The target is bacterial hemerythrin.

Target sequence: MKDELHINIPAMDEKHDEFLQILSLIKSCTSKQFLPLFSELIEHTREHFSFEEKLMDKYEFYAKTEHKEEHKNLLGEMEYFYAQAQKMPMFGKSYINDYAYDKFKRHVINIDSQFAMFLKERNIELQ

Starting binder sequence: STQAQKDALDAAVAVYLRGFFREMMRTGDWPRMRRKFDALFRVAVPVLDELEPRLERERRARYGQ

Modelled complex:
Amino acid sequence: MKDELHINIPAMDEKHDEFLQILSLIKSCTSKQFLPLFSELIEHTREHFSFEEKLMDKYEFYAKTEHKEEHKNLLGEMEYFYAQAQKMPMFGKSYINDYAYDKFKRHVINIDSQFAMFLKERNIELQ
Amino acid sequence: STQAQKDALDAAVAVYLRGFFREMMRTGDWPRMRRKFDALFRVAVPVLDELEPRLERERRARYGQ
């Protein structure tokens, strides 16, 4: 589980590990903790994507427009189901249990790995 | 019982949502899937909102509160 989201870019791998830690807390939390933890997952993801997008701009990553659109879509999905969970917690719980991990994993494997390969081919080390 | 009705409804919605999220992952068509979810939401919320007050009344009656 922990290494399957690693792309060998330490700064990004750390953020991926933190996502999984928060997700694990959400899956085992009390009903009162669910929305605060889901909100924390969203804010963590927003900060992680913002960091990546600044790097994509700085290094002029050739696929940055496509990646930024994917980030926007993923965050939009998260925010939508957070809003639905405020009305009916089961909708947010289903998102977390049935979709969130798989969506994030696909994003890491298919999208983040492309950026990681770009950085490695150019010998860029992130600060 | 009201609790049994809510449990059955919750289970049915959970099954539907598993399929919904599987299709959402497969298609990546968020605008279309959002419209589908909006339609479910309009149907499911009134039904679940009707059941919750009944469950509270049943819990109070059972526990003397």

Nothing here is measured: every structure and every effect on binding is a model's prediction.

## Mutant 1

How does D10L/A14G/Y16R/M24L compare with the starting binder?

Prediction: It scores above the start and becomes the running best. Binder L10 rests against target M90, which aspartate only grazes, so added hydrophobic contact may help. Binder L24 keeps target Y99 but loses E77 and F81. No single substitution can take the credit.

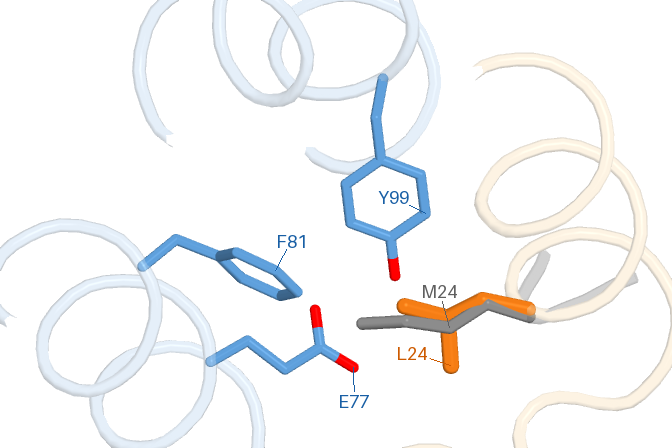
M24L beside target E77, F81 and Y99, with the old side chain gray, the new one orange and target residues blue. Only one of the repeated predictions is pictured each time, with dashes for its possible hydrogen bonds; the text goes by what most predictions agree on, which may be fewer bonds.

## Mutant 2

What does L10W/V13Y/M25E do to the running best?

Prediction: It is predicted to impair binding and is dropped. Both new rings still meet target M90. Binder E25 forms a salt bridge with target R106, but loses K103 and sits near the negatively charged D102, whose repulsion may offset that gain.

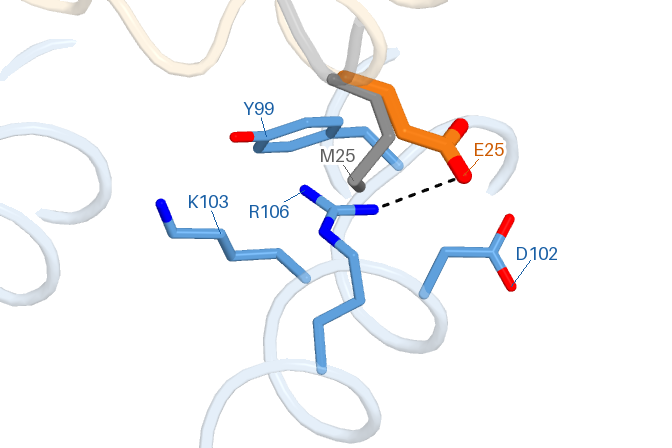
M25E with target Y99, D102, K103 and R106.

## Mutant 3

How does L10Y/L24K/D38M fare?

Prediction: It scores far below the running best. The binder cannot be placed reliably, so its contacts offer no explanation. Chemically, methionine cannot reproduce the side-chain hydrogen bond from binder D38 to target Y80.

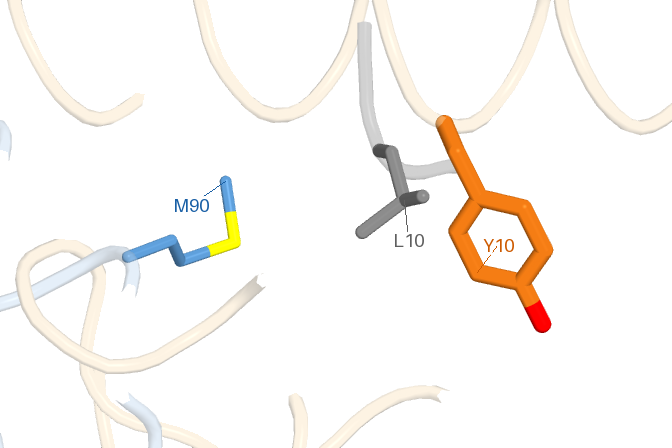
L10Y near target M90, with the mutant laid onto the earlier design's pose.

## Mutant 4

What follows from L17K/D38E/F41L?

Prediction: This is expected to be a much weaker binder. Binder E38 and L41 preserve contacts with target Y80 and F91, respectively. Binder K17 hydrogen-bonds to target S94 but loses M90, and placing its charge beside target F91 is plausibly costly.

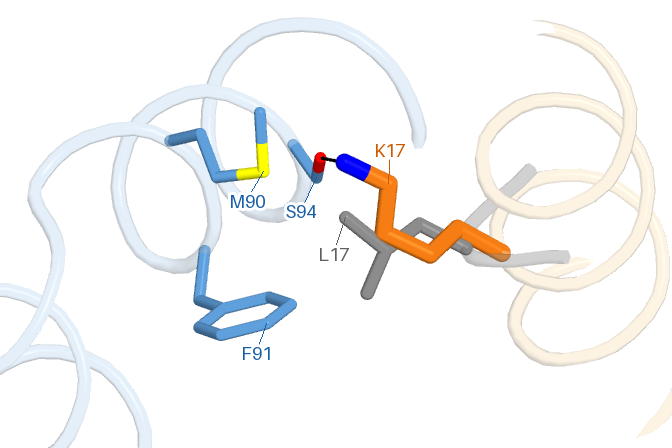
L17K among target M90, F91 and S94.

## Mutant 5

Does F20Y/M25S/F37Y/F41M help or hurt?

Prediction: It is predicted to destabilize the complex greatly. Binder M25 lies along target Y99, D102, K103 and R106, whereas serine only brushes Y99 and R106. That loss may outweigh binder Y37's new hydrogen bond to the target F91 backbone and binder M41's reach to target Q84 and K87.

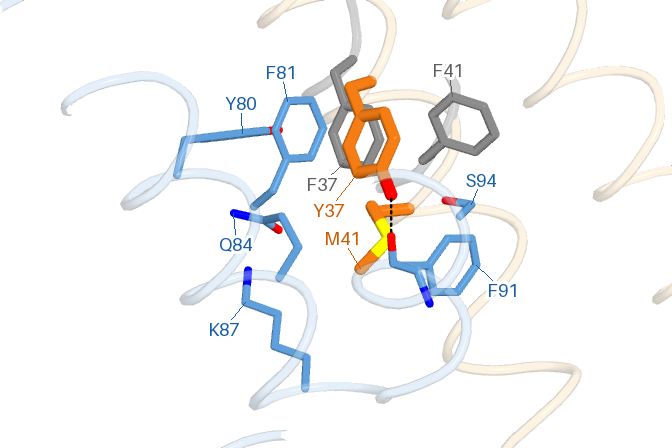
F37Y/F41M with target Y80, F81, Q84, K87 and F91.

## Mutant 6

What does F37T do alone?

Prediction: It scores far below the running best. In the binder's second helix, threonine retains target Y80 and F91 but loses F81 and Q84. In this background, the smaller side chain seems to leave the aromatic patch poorly filled.

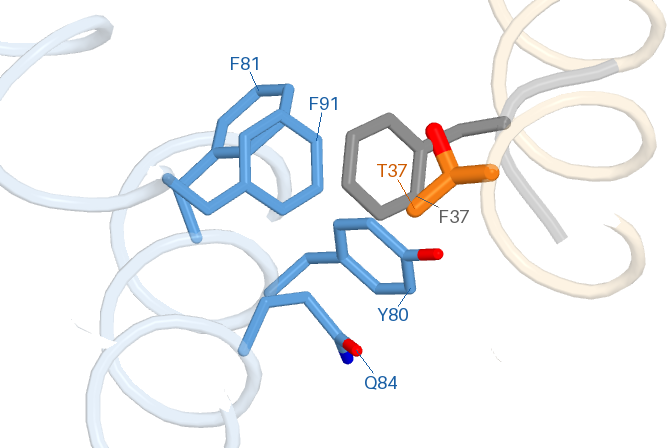
F37T facing target Y80, F81, Q84 and F91.

## Mutant 7

What is the effect of L48E?

Prediction: Modelled binding is about unchanged, and the running best stands. Binder L48 touches target M88, while glutamate finds no lasting partner, suggesting that this hydrophobic contact is dispensable.

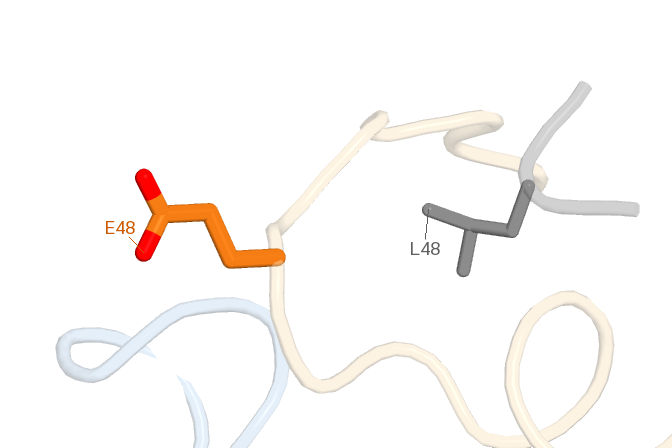
L48E, with the old binder laid onto the new pose and no target residue close enough to draw.

## Mutant 8

Where does L10P/L24N/F37A rank?

Prediction: It scores below the running best. Binder N24 hydrogen-bonds to target E77 and Y99, but binder A37 retains only target Y80. Binder P10 scarcely reaches target M90, and proline may also strain the first helix.

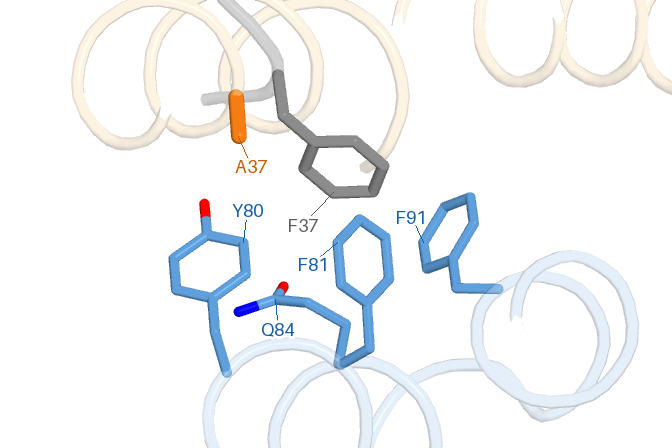
F37A opposite target Y80, F81, Q84 and F91.

## Mutant 9

What happens with F21Y/L24S/F41L/D49L?

Prediction: It scores about level with the running best and is not kept. Binder Y21 hydrogen-bonds to target S94 and the Y95 backbone, binder S24 bonds to target Y99, and binder L49 meets target M88. Binder V13 and L17 lose target M90, so gains and losses may cancel.

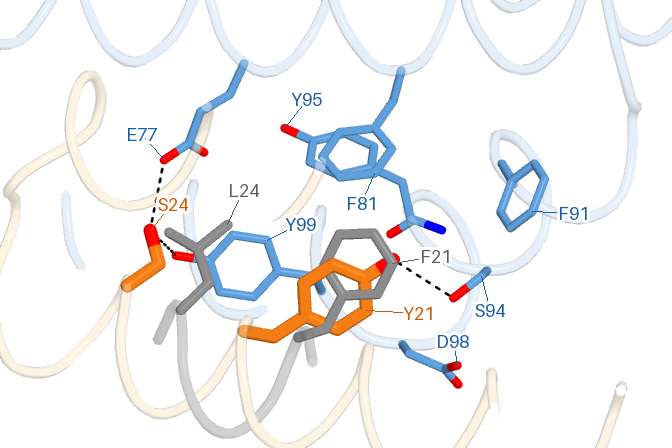
F21Y/L24S with target F81, S94, Y95, D98 and Y99.

## Mutant 10

What does the reversion L24M do?

Prediction: It is predicted to improve binding and becomes the running best. Methionine reaches target F81 as well as Y99, probably because its chain is longer and more flexible. Mutant 1 thus appears to gain despite M24L.

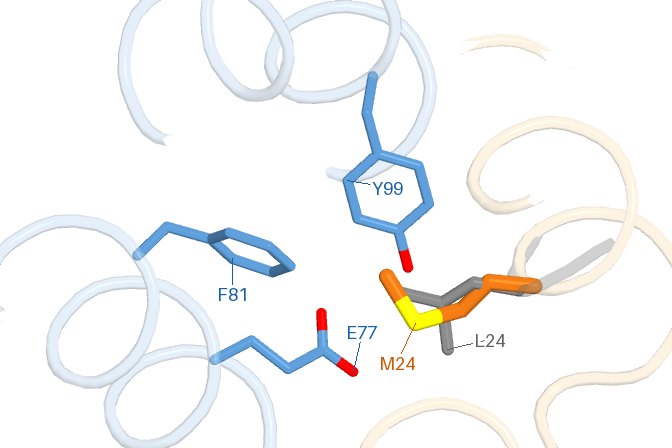
L24M beside target E77, F81 and Y99.

## Mutant 11

How does M24L/F41Y/E50V/Q65A compare?

Prediction: It is expected to be a weaker binder. Binder L24 again loses target F81, and binder Y41 loses target Q84. Binder positions 50 and 65 have no persistent target contact either way, making the interface substitutions likelier causes.

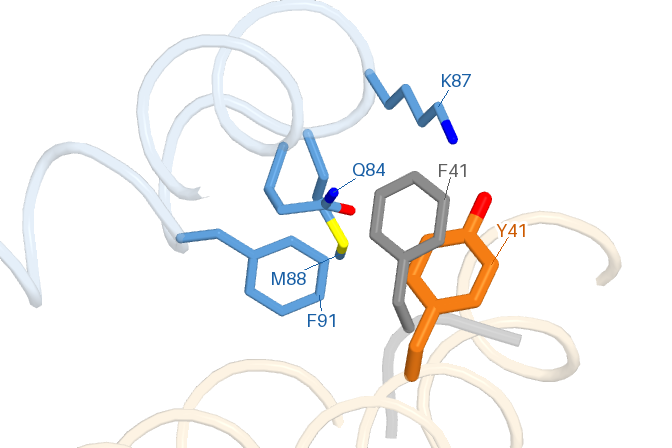
F41Y near target Q84, K87, M88 and F91.

## Mutant 12

What about F41Y by itself?

Prediction: It is predicted to destabilize the complex. Tyrosine keeps target K87 and F91 but gives up Q84, suggesting that the added hydroxyl fits poorly here.

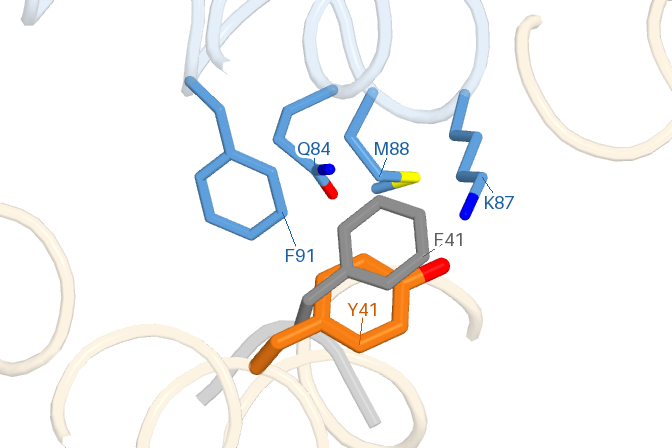
F41Y with target Q84, K87, M88 and F91.

## Mutant 13

How does L10D/F37T/F41A fare?

Prediction: It is predicted to stabilize the complex and becomes the running best. Binder D10 still touches target M90. Binder T37 meets target Y80, F81 and now F91, while binder A41 keeps only target F91. Elsewhere, binder L9, V13 and M33 gain target M88, F91 and F81, respectively.

F37T scores far lower in mutant 6, where the binder has L10, L24 and F41. Removing both rings together may let the helices settle differently against the target, though no substitution is isolated here.

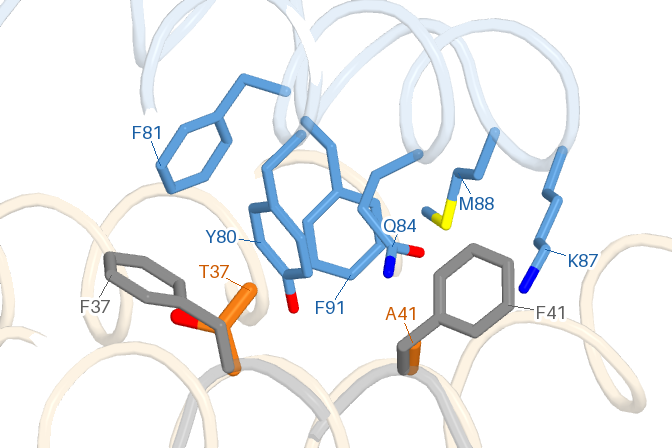
F37T/F41A with target Y80, F81, Q84, K87 and F91.

## Mutant 14

What does F21V change?

Prediction: It is predicted to impair binding. From the binder's first helix, F21 spans target F81, S94, Y95 and Y99. Valine reaches only Y99 and is probably too short to fill this largely aromatic site.

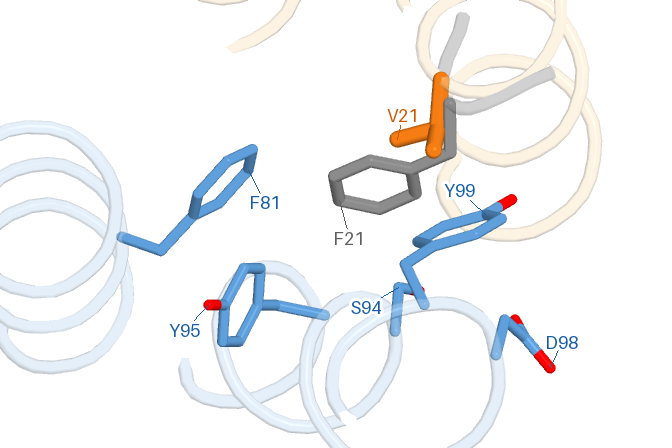
F21V among target F81, S94, Y95, D98 and Y99.

## Mutant 15

Where does R34K rank?

Prediction: It roughly ties with the running best, so arginine stays. Either long, positively charged side chain lies against target Y80, apparently serving equally well.

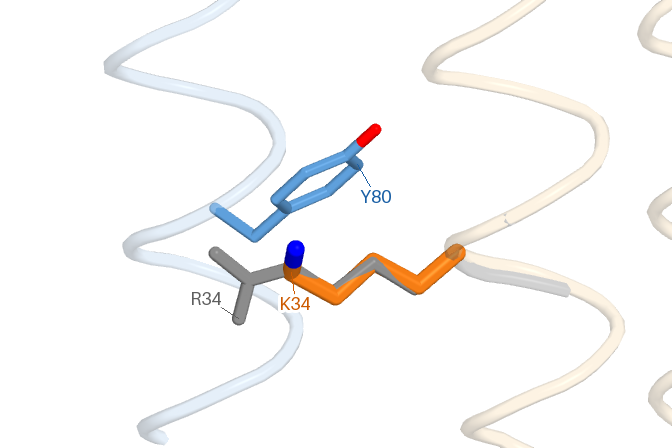
R34K beside target Y80.

## Mutant 16

What results from L17F/F21V/A44V?

Prediction: A much weaker binder is expected. Binder F17 adds target F81, but binder V21 again keeps only target Y99, and binder V44 loses target M88. The drop exceeds that of F21V alone, suggesting a further cost from bulk at position 17, 44 or both.

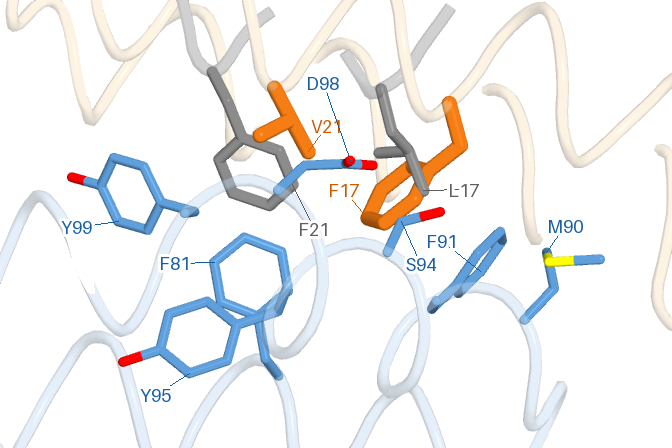
L17F/F21V with target F81, F91, S94, Y95 and Y99.

## Mutant 17

How does L17H/R18K/L40K/L48Y compare?

Prediction: It scores far below the running best. No dependable binding arrangement emerges, so the cause is uncertain. Binder L17 and L40 both contact target F91 in the running best, and polar replacements may suit that ring poorly.

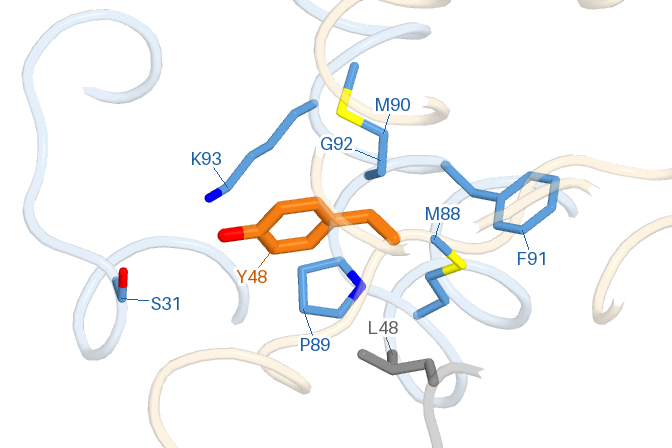
L48Y near target M88, P89, M90 and F91, with the mutant laid onto the earlier design's pose.

## Mutant 18

What is the effect of L17A/M24L/T37F/Y63H?

Prediction: It is predicted to impair binding severely. Binder F37 adds target Q84 and M88, but binder A17 loses target S94, and binder L9 and M33 lose target M88 and F81, respectively. Binder L24 keeps target Y99, and position 63 stays off the interface. Together, the substitutions may undo the fit of mutant 13.

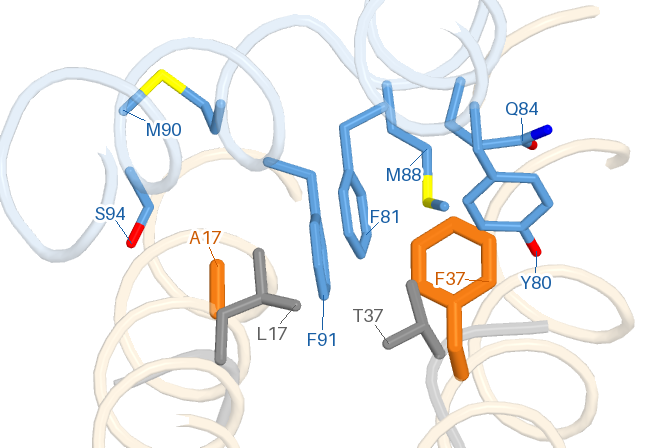
T37F/L17A with target Y80, F81, Q84, M88, F91 and S94.

## What the predictions favor

The overall best is mutant 13, which scores far above the start and has a confidently predicted interface. It differs from the start by A14G/Y16R/F37T/F41A.

Final binder sequence: STQAQKDALDAAVGVRLRGFFREMMRTGDWPRMRRKTDALARVAVPVLDELEPRLERERRARYGQ

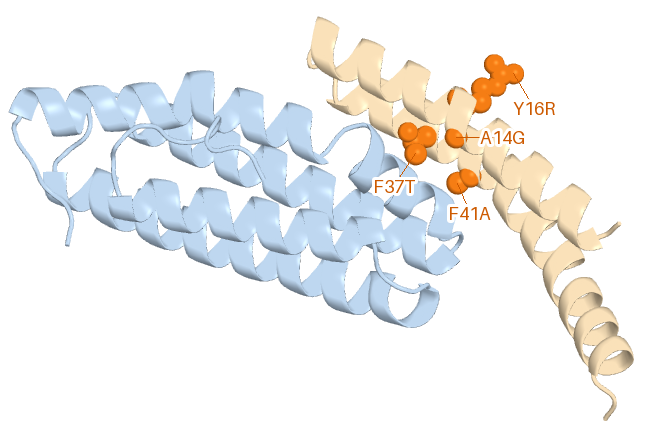
The final complex, with the target pale blue, the binder pale orange and side chains that differ from the start as orange spheres.

The predictions favor a largely hydrophobic binder face over target Y80, F81, M88, M90, F91 and Y99. On the binder's first helix, that means leucine at 17 against target F91 and S94, an aromatic ring at 21 among target F81, Y95 and Y99, and flexible methionines at 24 and 25 around target Y99. Support for L17 and M25 comes only from combined substitutions.

On the second helix, binder W30, R34 and the hydrogen-bonding D38 surround target Y80, although W30 is never varied. Small residues at binder positions 37 and 41 are favored together, in the presence of D10 and M24. Position 34 accepts lysine, and position 48 tolerates glutamate in the background tested.

The predictions argue against valine at binder position 21, leucine at 24, tyrosine at 41, and shrinking 37 while F41 remains. Less directly, they also disfavor polar residues at 17, positive charge against target F91, and a short or acidic side chain at binder position 25, next to target D102.